Biochemist: The target is the large ribosomal subunit protein bL9 from an unclassified member of the Spirochaetota, possibly just one domain of it, and the starting design is a 70-residue minibinder.

Target: MKVILVKDIPELGEEGDVVDVRPGYARNYLFPKGLAVENNQFNQNRIKAQRKKFELKKIKKREEAIKLAEELSNLSINITASVAKNDKLFGAIHEADIAKALSDLGYTVEKKNIMLKDPIKALGVYKVPVKIYEDIKAELKVWVVKE

Starting design: ERKRERLKLLKKKLYNYIKYALEKLGEKRSPEEYKRYYSIFDFLKEVKSEKELKNFAKNFRIFIEREKKD

Structure prediction before any mutation:
Amino acid sequence: MKVILVKDIPELGEEGDVVDVRPGYARNYLFPKGLAVENNQFNQNRIKAQRKKFELKKIKKREEAIKLAEELSNLSINITASVAKNDKLFGAIHEADIAKALSDLGYTVEKKNIMLKDPIKALGVYKVPVKIYEDIKAELKVWVVKE
Amino acid sequence: ERKRERLKLLKKKLYNYIKYALEKLGEKRSPEEYKRYYSIFDFLKEVKSEKELKNFAKNFRIFIEREKKD
């Protein structure tokens, strides 16, 4: 039977998709759990309007992400670190340190989105990709300076 | 076009300042020690706007002043 998904279901599809499922699965799991509705004229019309609203929301999110990526790509941040005499750090700079520095400047970025290949172990300047939304990334400049 | 030429001029001025500052740092330290900072010139090449260049210059000034404290 054909049903309209009300939420994303990884093995079936995305919110608003019309999928063909076994009737028992729909009646005993999808409908009671509020995960899908019957594919009828009334539900099609309602979902059609909501789908347009959802797509407009995604476009707006993408536009905001592009603006943020541009802003962060123009930004350089400083992280102070204790060093030995050869400019090697006593410890290392990790994603959490970069996230903290961004938070102090008013940017909320989860450390999982900070694409630091290796912990930073020396003074200098480093280019760190930051994942923002979908395929949109920023190129953040991180200056590791002597304390 | 005019913005592109202005950016090139400002980058050249900053390049010369960075070169001078790093050479002075080398006078107080071995050449091997300051060579680790030469990647700074590579990042300067990648700067694409005056706003980014201002930020780059500000952070280099902080970096070099902290290096001079010893």

How does the design sit?

Structural biologist: Every structure and binding outcome here is computed, not measured. The binder lays its second and third helices against the target's strands. Its Ile40, Phe56, Phe60 and Phe63 gather around target Trp143. Nearby, its Arg36, Glu46 and Glu52 form salt bridges with target Asp87, Lys127 and Lys141, respectively.

Biochemist: What happens if we change the binder's Arg29 to Ile, Glu46 to Lys, Asn59 to Phe and Phe63 to Ser?

Structural biologist: The modelled interface deteriorates sharply, and no reliable pose emerges. Lys46 would put a positive charge opposite target Lys127, while Ser63 gives up the ring that covered target Trp143 and Val145. Either could contribute, as could the added bulk at 59.

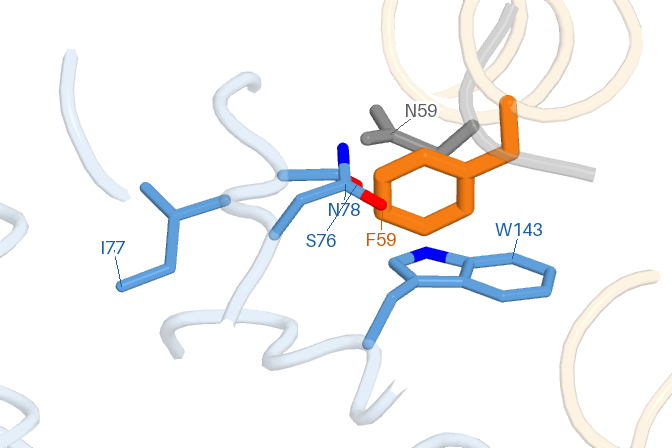
Asn59 to Phe is overlaid on the earlier pose near target Ser76, Asn78 and Trp143, with the old side chain gray, the new one orange and target residues blue. Each close-up shows one of several predicted models, with close polar atoms joined by dashes; the text counts only contacts that most of the models share.

Biochemist: What about Phe43 to Trp, Ser49 to Ala, Glu52 to Ala and Glu67 to Pro?

Structural biologist: This is a far poorer predicted binder, with no dependable placement. The alanines cannot keep Ser49's hydrogen bond to target Asn74 or Glu52's salt bridge to target Lys141. Tryptophan may also crowd the interface, and proline may disturb the third helix.

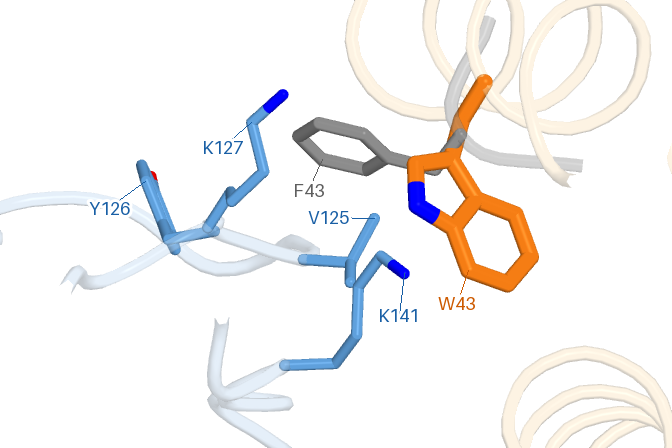
Phe43 to Trp is overlaid on the earlier pose beside target Val125, Tyr126, Lys127 and Lys141.

Biochemist: And Arg66 to Ala alone?

Structural biologist: It is predicted to be harmless, though no gain. Arginine rests against target Val145 and Lys146, and alanine keeps only the Lys146 contact, so the long side chain seems dispensable. The starting design remains the best design so far.

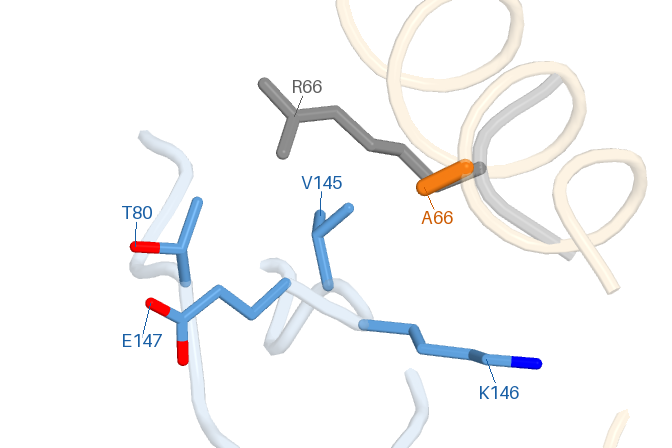
Arg66 to Ala is shown with target Val145, Lys146 and Glu147.

Biochemist: How do Phe60 to Pro, Ile62 to Ser and Arg66 to Gln fare?

Structural biologist: The variant is predicted to bind much more weakly, and its position is uncertain. Phe60 lay against target Trp143, and Ile62 against target Asn78. Proline removes an aromatic ring and a helical backbone hydrogen bond, making it a plausible but unproven cause.

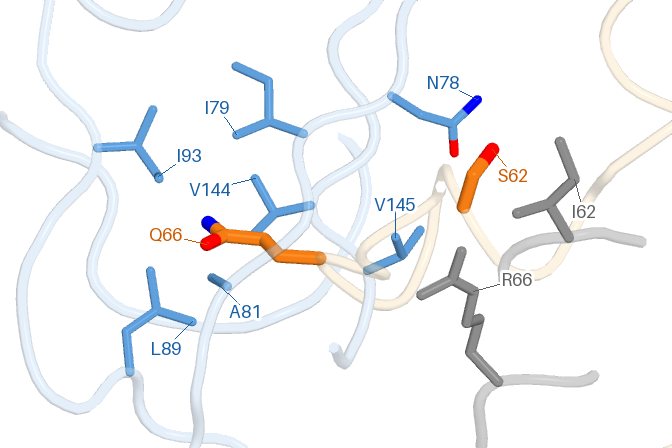
Arg66 to Gln and Ile62 to Ser are overlaid on the earlier pose with target Asn78, Val144 and Val145.

Biochemist: Suppose we take Arg36 to Gln, Phe63 to Met and Arg66 to His.

Structural biologist: The modelled interface deteriorates. Met63 still meets target Trp143 and Val145, and His66 adds a hydrogen bond to the backbone of target Lys146. But neutral Gln36 only grazes target Asp87, losing the salt bridge, and the binder's Tyr37 loses its hydrogen bond there too. Those losses may outweigh the gain.

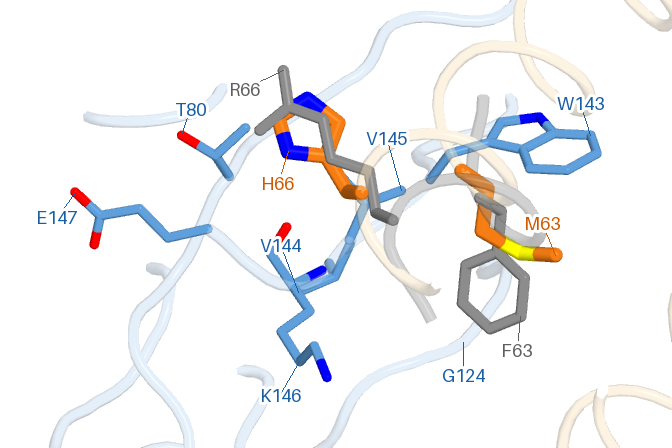
Arg66 to His and Phe63 to Met appear with target Trp143, Val145 and Lys146.

Biochemist: What does Glu33 to Tyr do?

Structural biologist: Predicted binding stays about the same. Glutamate, on the second helix, hardly reaches target Asp87, whereas tyrosine leans on it and forms a hydrogen bond. The extra contact brings no clear benefit, so the change is not kept.

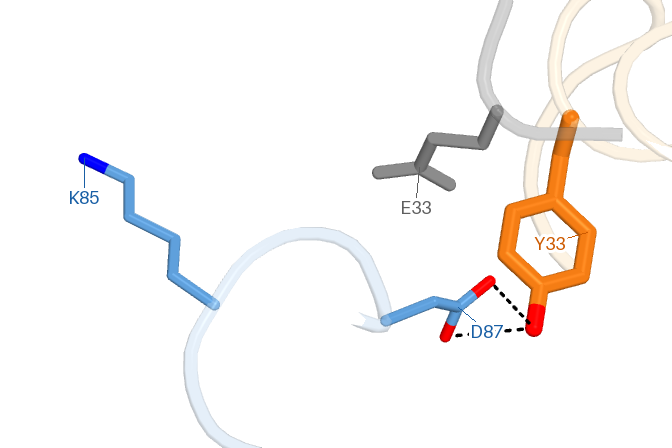
Glu33 to Tyr is shown beside target Lys85 and Asp87.

Biochemist: And Arg36 to Thr, Ile62 to Lys and Phe63 to Thr?

Structural biologist: Together they are predicted to be very harmful, leaving no trustworthy pose. Threonine at 36 cannot form the salt bridge to target Asp87, and at 63 it offers target Trp143 and Val145 much less nonpolar surface. The share due to Lys62 is unknown.

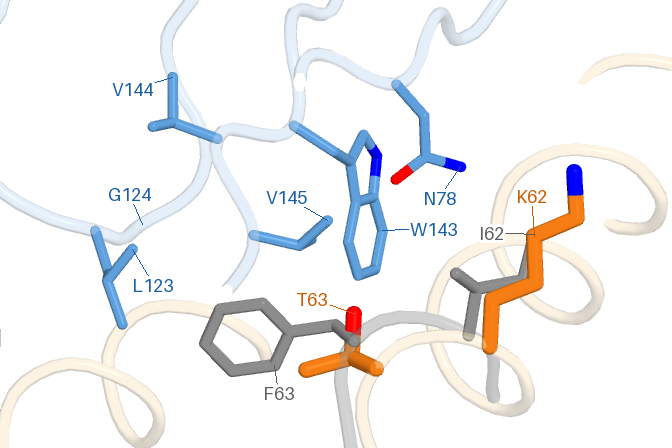
Phe63 to Thr and Ile62 to Lys appear with target Asn78, Trp143 and Val145.

Biochemist: How about Tyr37 to Phe, Phe43 to Met, Glu52 to Phe and Phe63 to Leu?

Structural biologist: Predicted binding is far weaker, without a convincing pose. All four new residues are hydrophobic, but Phe37 lacks the hydroxyl that bonded to target Asp87, and Phe52 cannot pair with target Lys141. Nonpolar surface may be a poor substitute for those interactions.

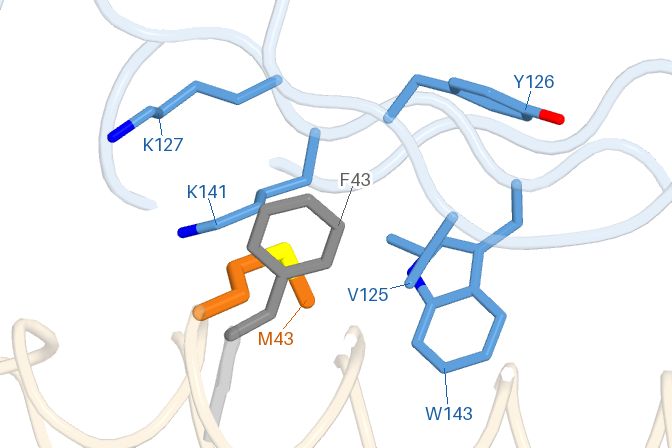
Phe43 to Met is overlaid on the earlier pose near target Val125, Lys127 and Lys141.

Biochemist: What comes of Arg29 to Asp, Tyr37 to Asn, Ser49 to Thr and Phe63 to Ser?

Structural biologist: The result is a much poorer predicted binder that finds no reliable placement. Asp29 would remove a like-charge pairing with target Lys146. However, the rings that covered target Leu123, Trp143 and Val145 give way to small polar groups, which probably costs more.

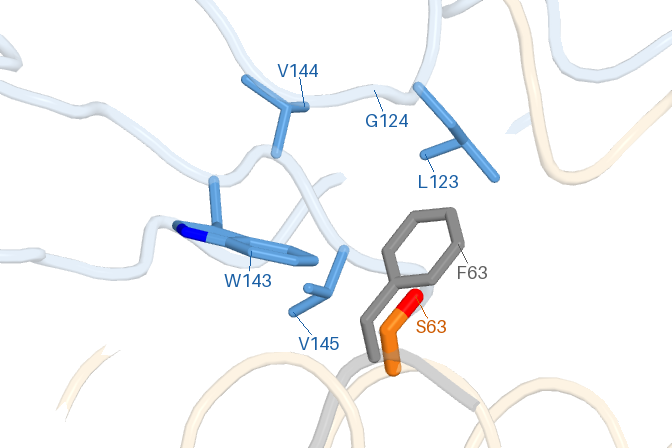
Phe63 to Ser is shown with target Leu123, Trp143 and Val145.

Biochemist: What about Phe43 to Val, Ser49 to Asn and Lys69 to Arg?

Structural biologist: The modelled interface improves, making this the best design so far. Val43 gives up contact with target Tyr126 but keeps Val125, Lys127 and Lys141. In the loop, Asn49 preserves the hydrogen bond to target Asn74, and near the binder's end Arg69 gains a backbone hydrogen bond to target Lys146. Binder Phe63 now reaches target Leu123 too. A smaller residue at 43 may let the helices settle better, but no change is isolated.

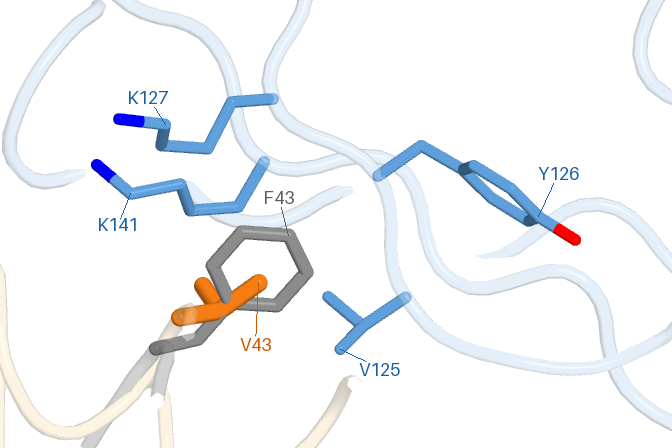
Phe43 to Val is shown against target Val125, Tyr126, Lys127 and Lys141.

Biochemist: On that design, what does Ile40 to Asp do?

Structural biologist: This single change is predicted to be severely harmful, and no credible pose remains. Isoleucine nestles against target Val125 and Trp143. Aspartate would put a charge in that nonpolar patch, where shedding its water is probably too costly.

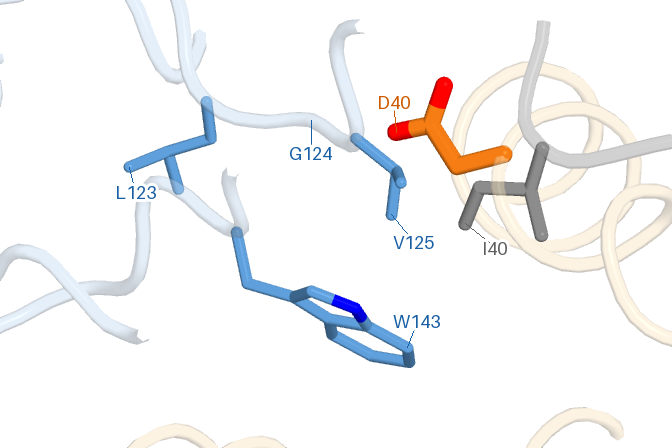
Ile40 to Asp appears with target Val125 and Trp143.

Biochemist: And Asn59 to Ser?

Structural biologist: The variant is predicted to bind much more tightly and becomes the best design so far. Asparagine touched target Ser76 and Trp143 and hydrogen-bonded to target Asn78. Serine drops the Ser76 contact, keeps the others and adds a backbone hydrogen bond with Asn78. The shorter side chain may let the third helix sit closer to the strand.

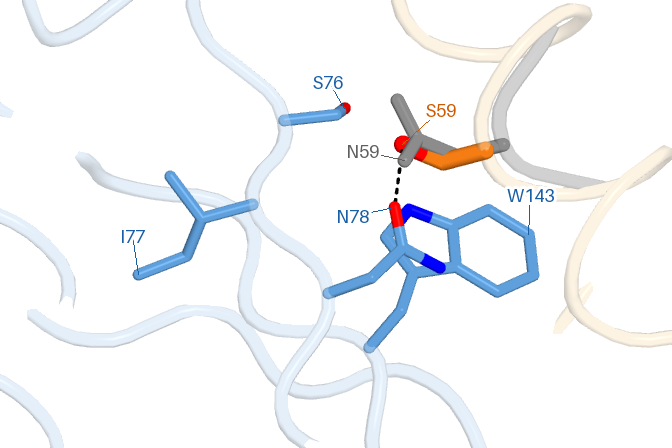
Asn59 to Ser is shown with target Ser76, Asn78 and Trp143.

Biochemist: With Ser59 in place, how do Tyr37 to Phe, Lys51 to Asn, Glu52 to Asp and Phe60 to Ile fare?

Structural biologist: The modelled interface deteriorates badly, with no pose to trust. Lys51 only brushed target Asn74, so suspicion falls more on the others. Asp52 keeps its charge but may fall short of target Lys141, and Ile60 lacks the ring that met target Trp143.

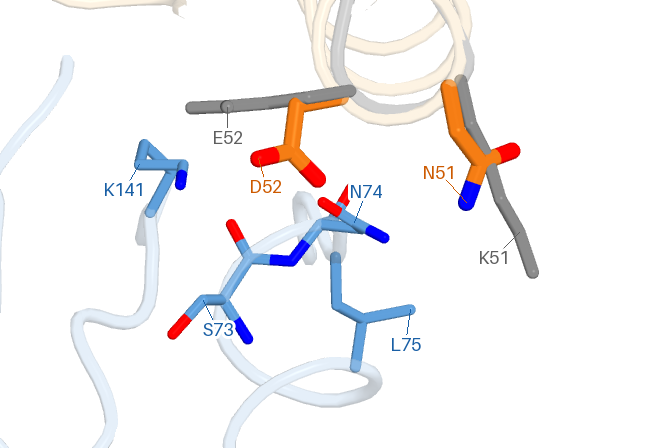
Glu52 to Asp and Lys51 to Asn are overlaid on the earlier pose near target Asn74 and Lys141.

Biochemist: Suppose we change Arg36 to Leu, Lys51 to Gln, Glu52 to Ala and Ile62 to Val.

Structural biologist: That gives a far poorer predicted binder. Gln51 and Val62 roughly preserve the old contacts, but Leu36 and Ala52 lose the salt bridges to target Asp87 and Lys141. The binder's Tyr37 and Phe63 also slip off target Leu123, suggesting that the charge pairs help hold the nonpolar contacts in place.

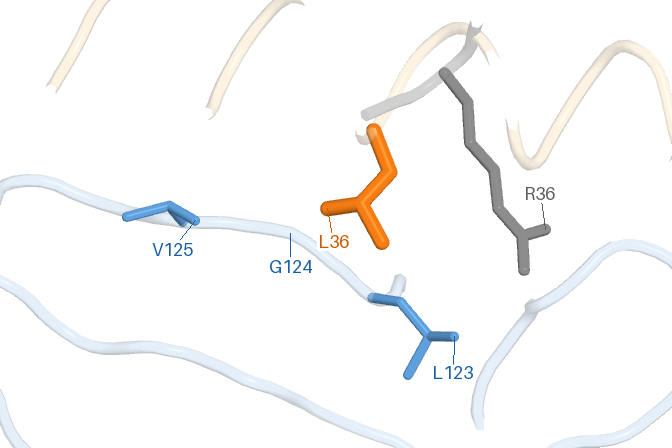
Arg36 to Leu is shown near target Leu123, Gly124 and Val125, with the old binder laid onto the new pose.

Biochemist: What does Ser59 to Ala do?

Structural biologist: It is predicted to be harmless, with no real gain, so serine stays. Alanine loses the side-chain hydrogen bond to target Asn78 but keeps the backbone one and the contact with target Trp143. This suggests that serine's advantage over asparagine comes from its size more than its hydroxyl.

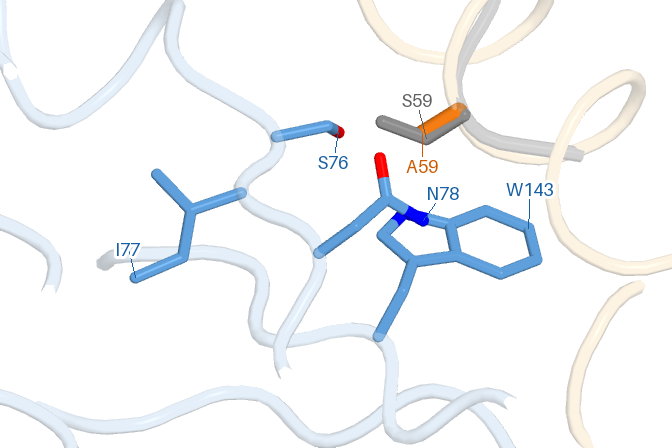
Ser59 to Ala appears with target Asn78 and Trp143.

Biochemist: How about Glu33 to Tyr, Ser39 to Asn, Glu65 to Arg and Lys68 to Met?

Structural biologist: The set is predicted to be helpful, giving a new best design so far. Tyr33 replaces a like-charge pairing with target Asp87 by a hydrogen bond. Asn39 bonds to the backbone of target Val125, where serine had no steady contact. Positions 65 and 68 make no lasting target contact before or after. Tyr33 alone made little difference in the starting design, so it cannot simply take the credit.

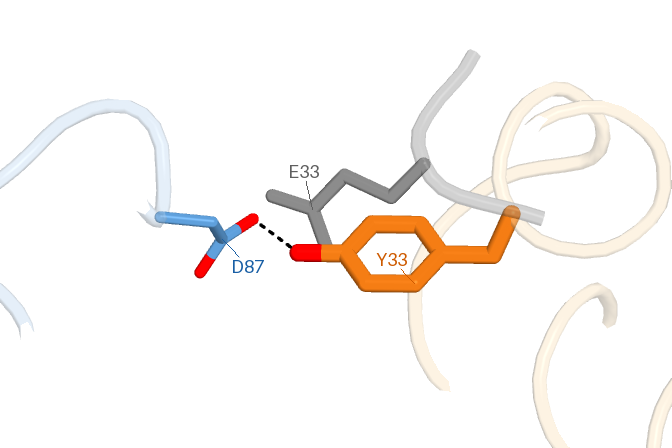
Glu33 to Tyr is shown beside target Asp87.

Biochemist: From there, what about Glu52 to Asn, Ser59 to Lys and Glu67 to Asp?

Structural biologist: Binding is predicted to be much weaker, and the placement becomes unreliable. Glu67 scarcely touched the target. More likely causes are Asn52, which cannot form the salt bridge to target Lys141, and the long, charged Lys59 where serine fitted against target Asn78 and Trp143.

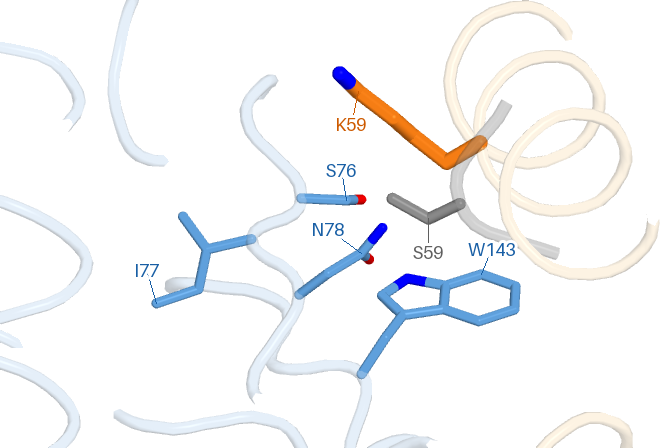
Ser59 to Lys is shown with target Ser76, Asn78 and Trp143.

Biochemist: And Arg29 to Glu, Ser59 to Tyr and Phe60 to Trp?

Structural biologist: The modelled interface deteriorates greatly. Glu29 finds no steady partner, while Trp60 still meets target Trp143. Tyr59 spreads over target Ser76, Ile77, Asn78 and Trp143 and bonds to the Ser76 backbone, but serine's hydrogen bonds with Asn78 disappear. Binder Tyr33 also loses its bond to target Asp87, and Tyr37 leaves target Leu123 and Gly124. The larger rings may lever the binder out of position.

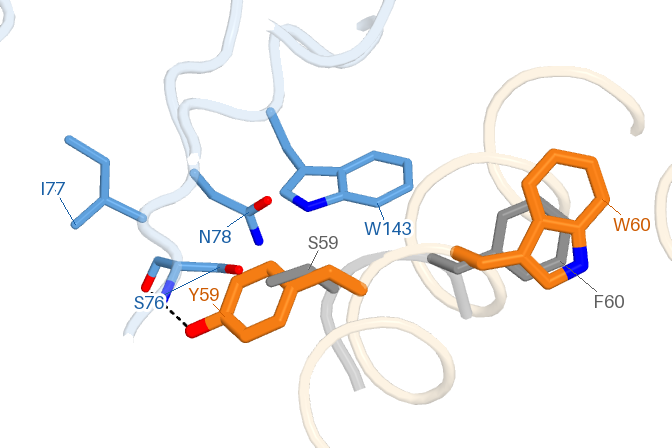
Ser59 to Tyr and Phe60 to Trp appear with target Ser76, Ile77, Asn78 and Trp143.

Biochemist: Which design comes out best overall?

Structural biologist: The one carrying Tyr33, Asn39, Val43, Asn49, Ser59, Arg65, Met68 and Arg69. It is a far better predicted binder than the start, with a confidently modelled interface.

Final design: ERKRERLKLLKKKLYNYIKYALEKLGEKRSPEYYKRYYNIFDVLKEVKNEKELKNFAKSFRIFIRREMRD

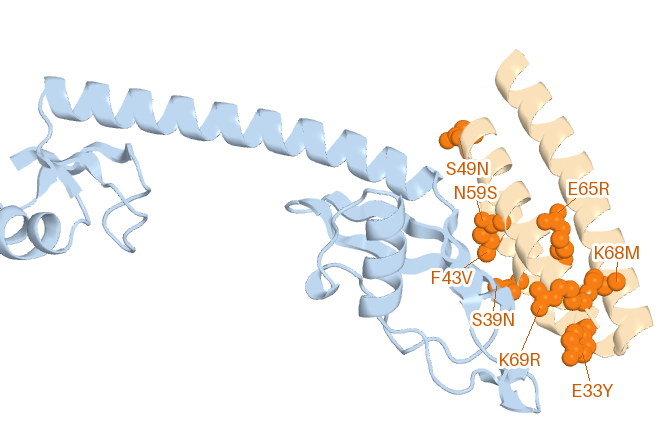
The whole final complex has the target in pale blue, the binder in pale orange and side chains that differ from the start as orange spheres.

Biochemist: So what does this target want from a binder?

Structural biologist: The predictions favor a nonpolar core over target Trp143, Val125, Leu123 and Val145, supplied by the binder's Ile40, Val43, Tyr37, Phe56, Phe60 and Phe63. They also favor a small residue at binder position 59, serine or alanine, beside target Asn78.

Around that core, the preferred designs pair Arg36, Glu46 and Glu52 with target Asp87, Lys127 and Lys141, and offer hydrogen bonds from Tyr33, Asn39 and Asn49 to target Asp87, the Val125 backbone and Asn74. A long side chain at 66 appears optional.

The clearest thing to avoid is aspartate at 40. The predictions also disfavor bulk at 59, small polar residues at 63, helix prolines and lost salt bridges, though that evidence comes only from combined changes.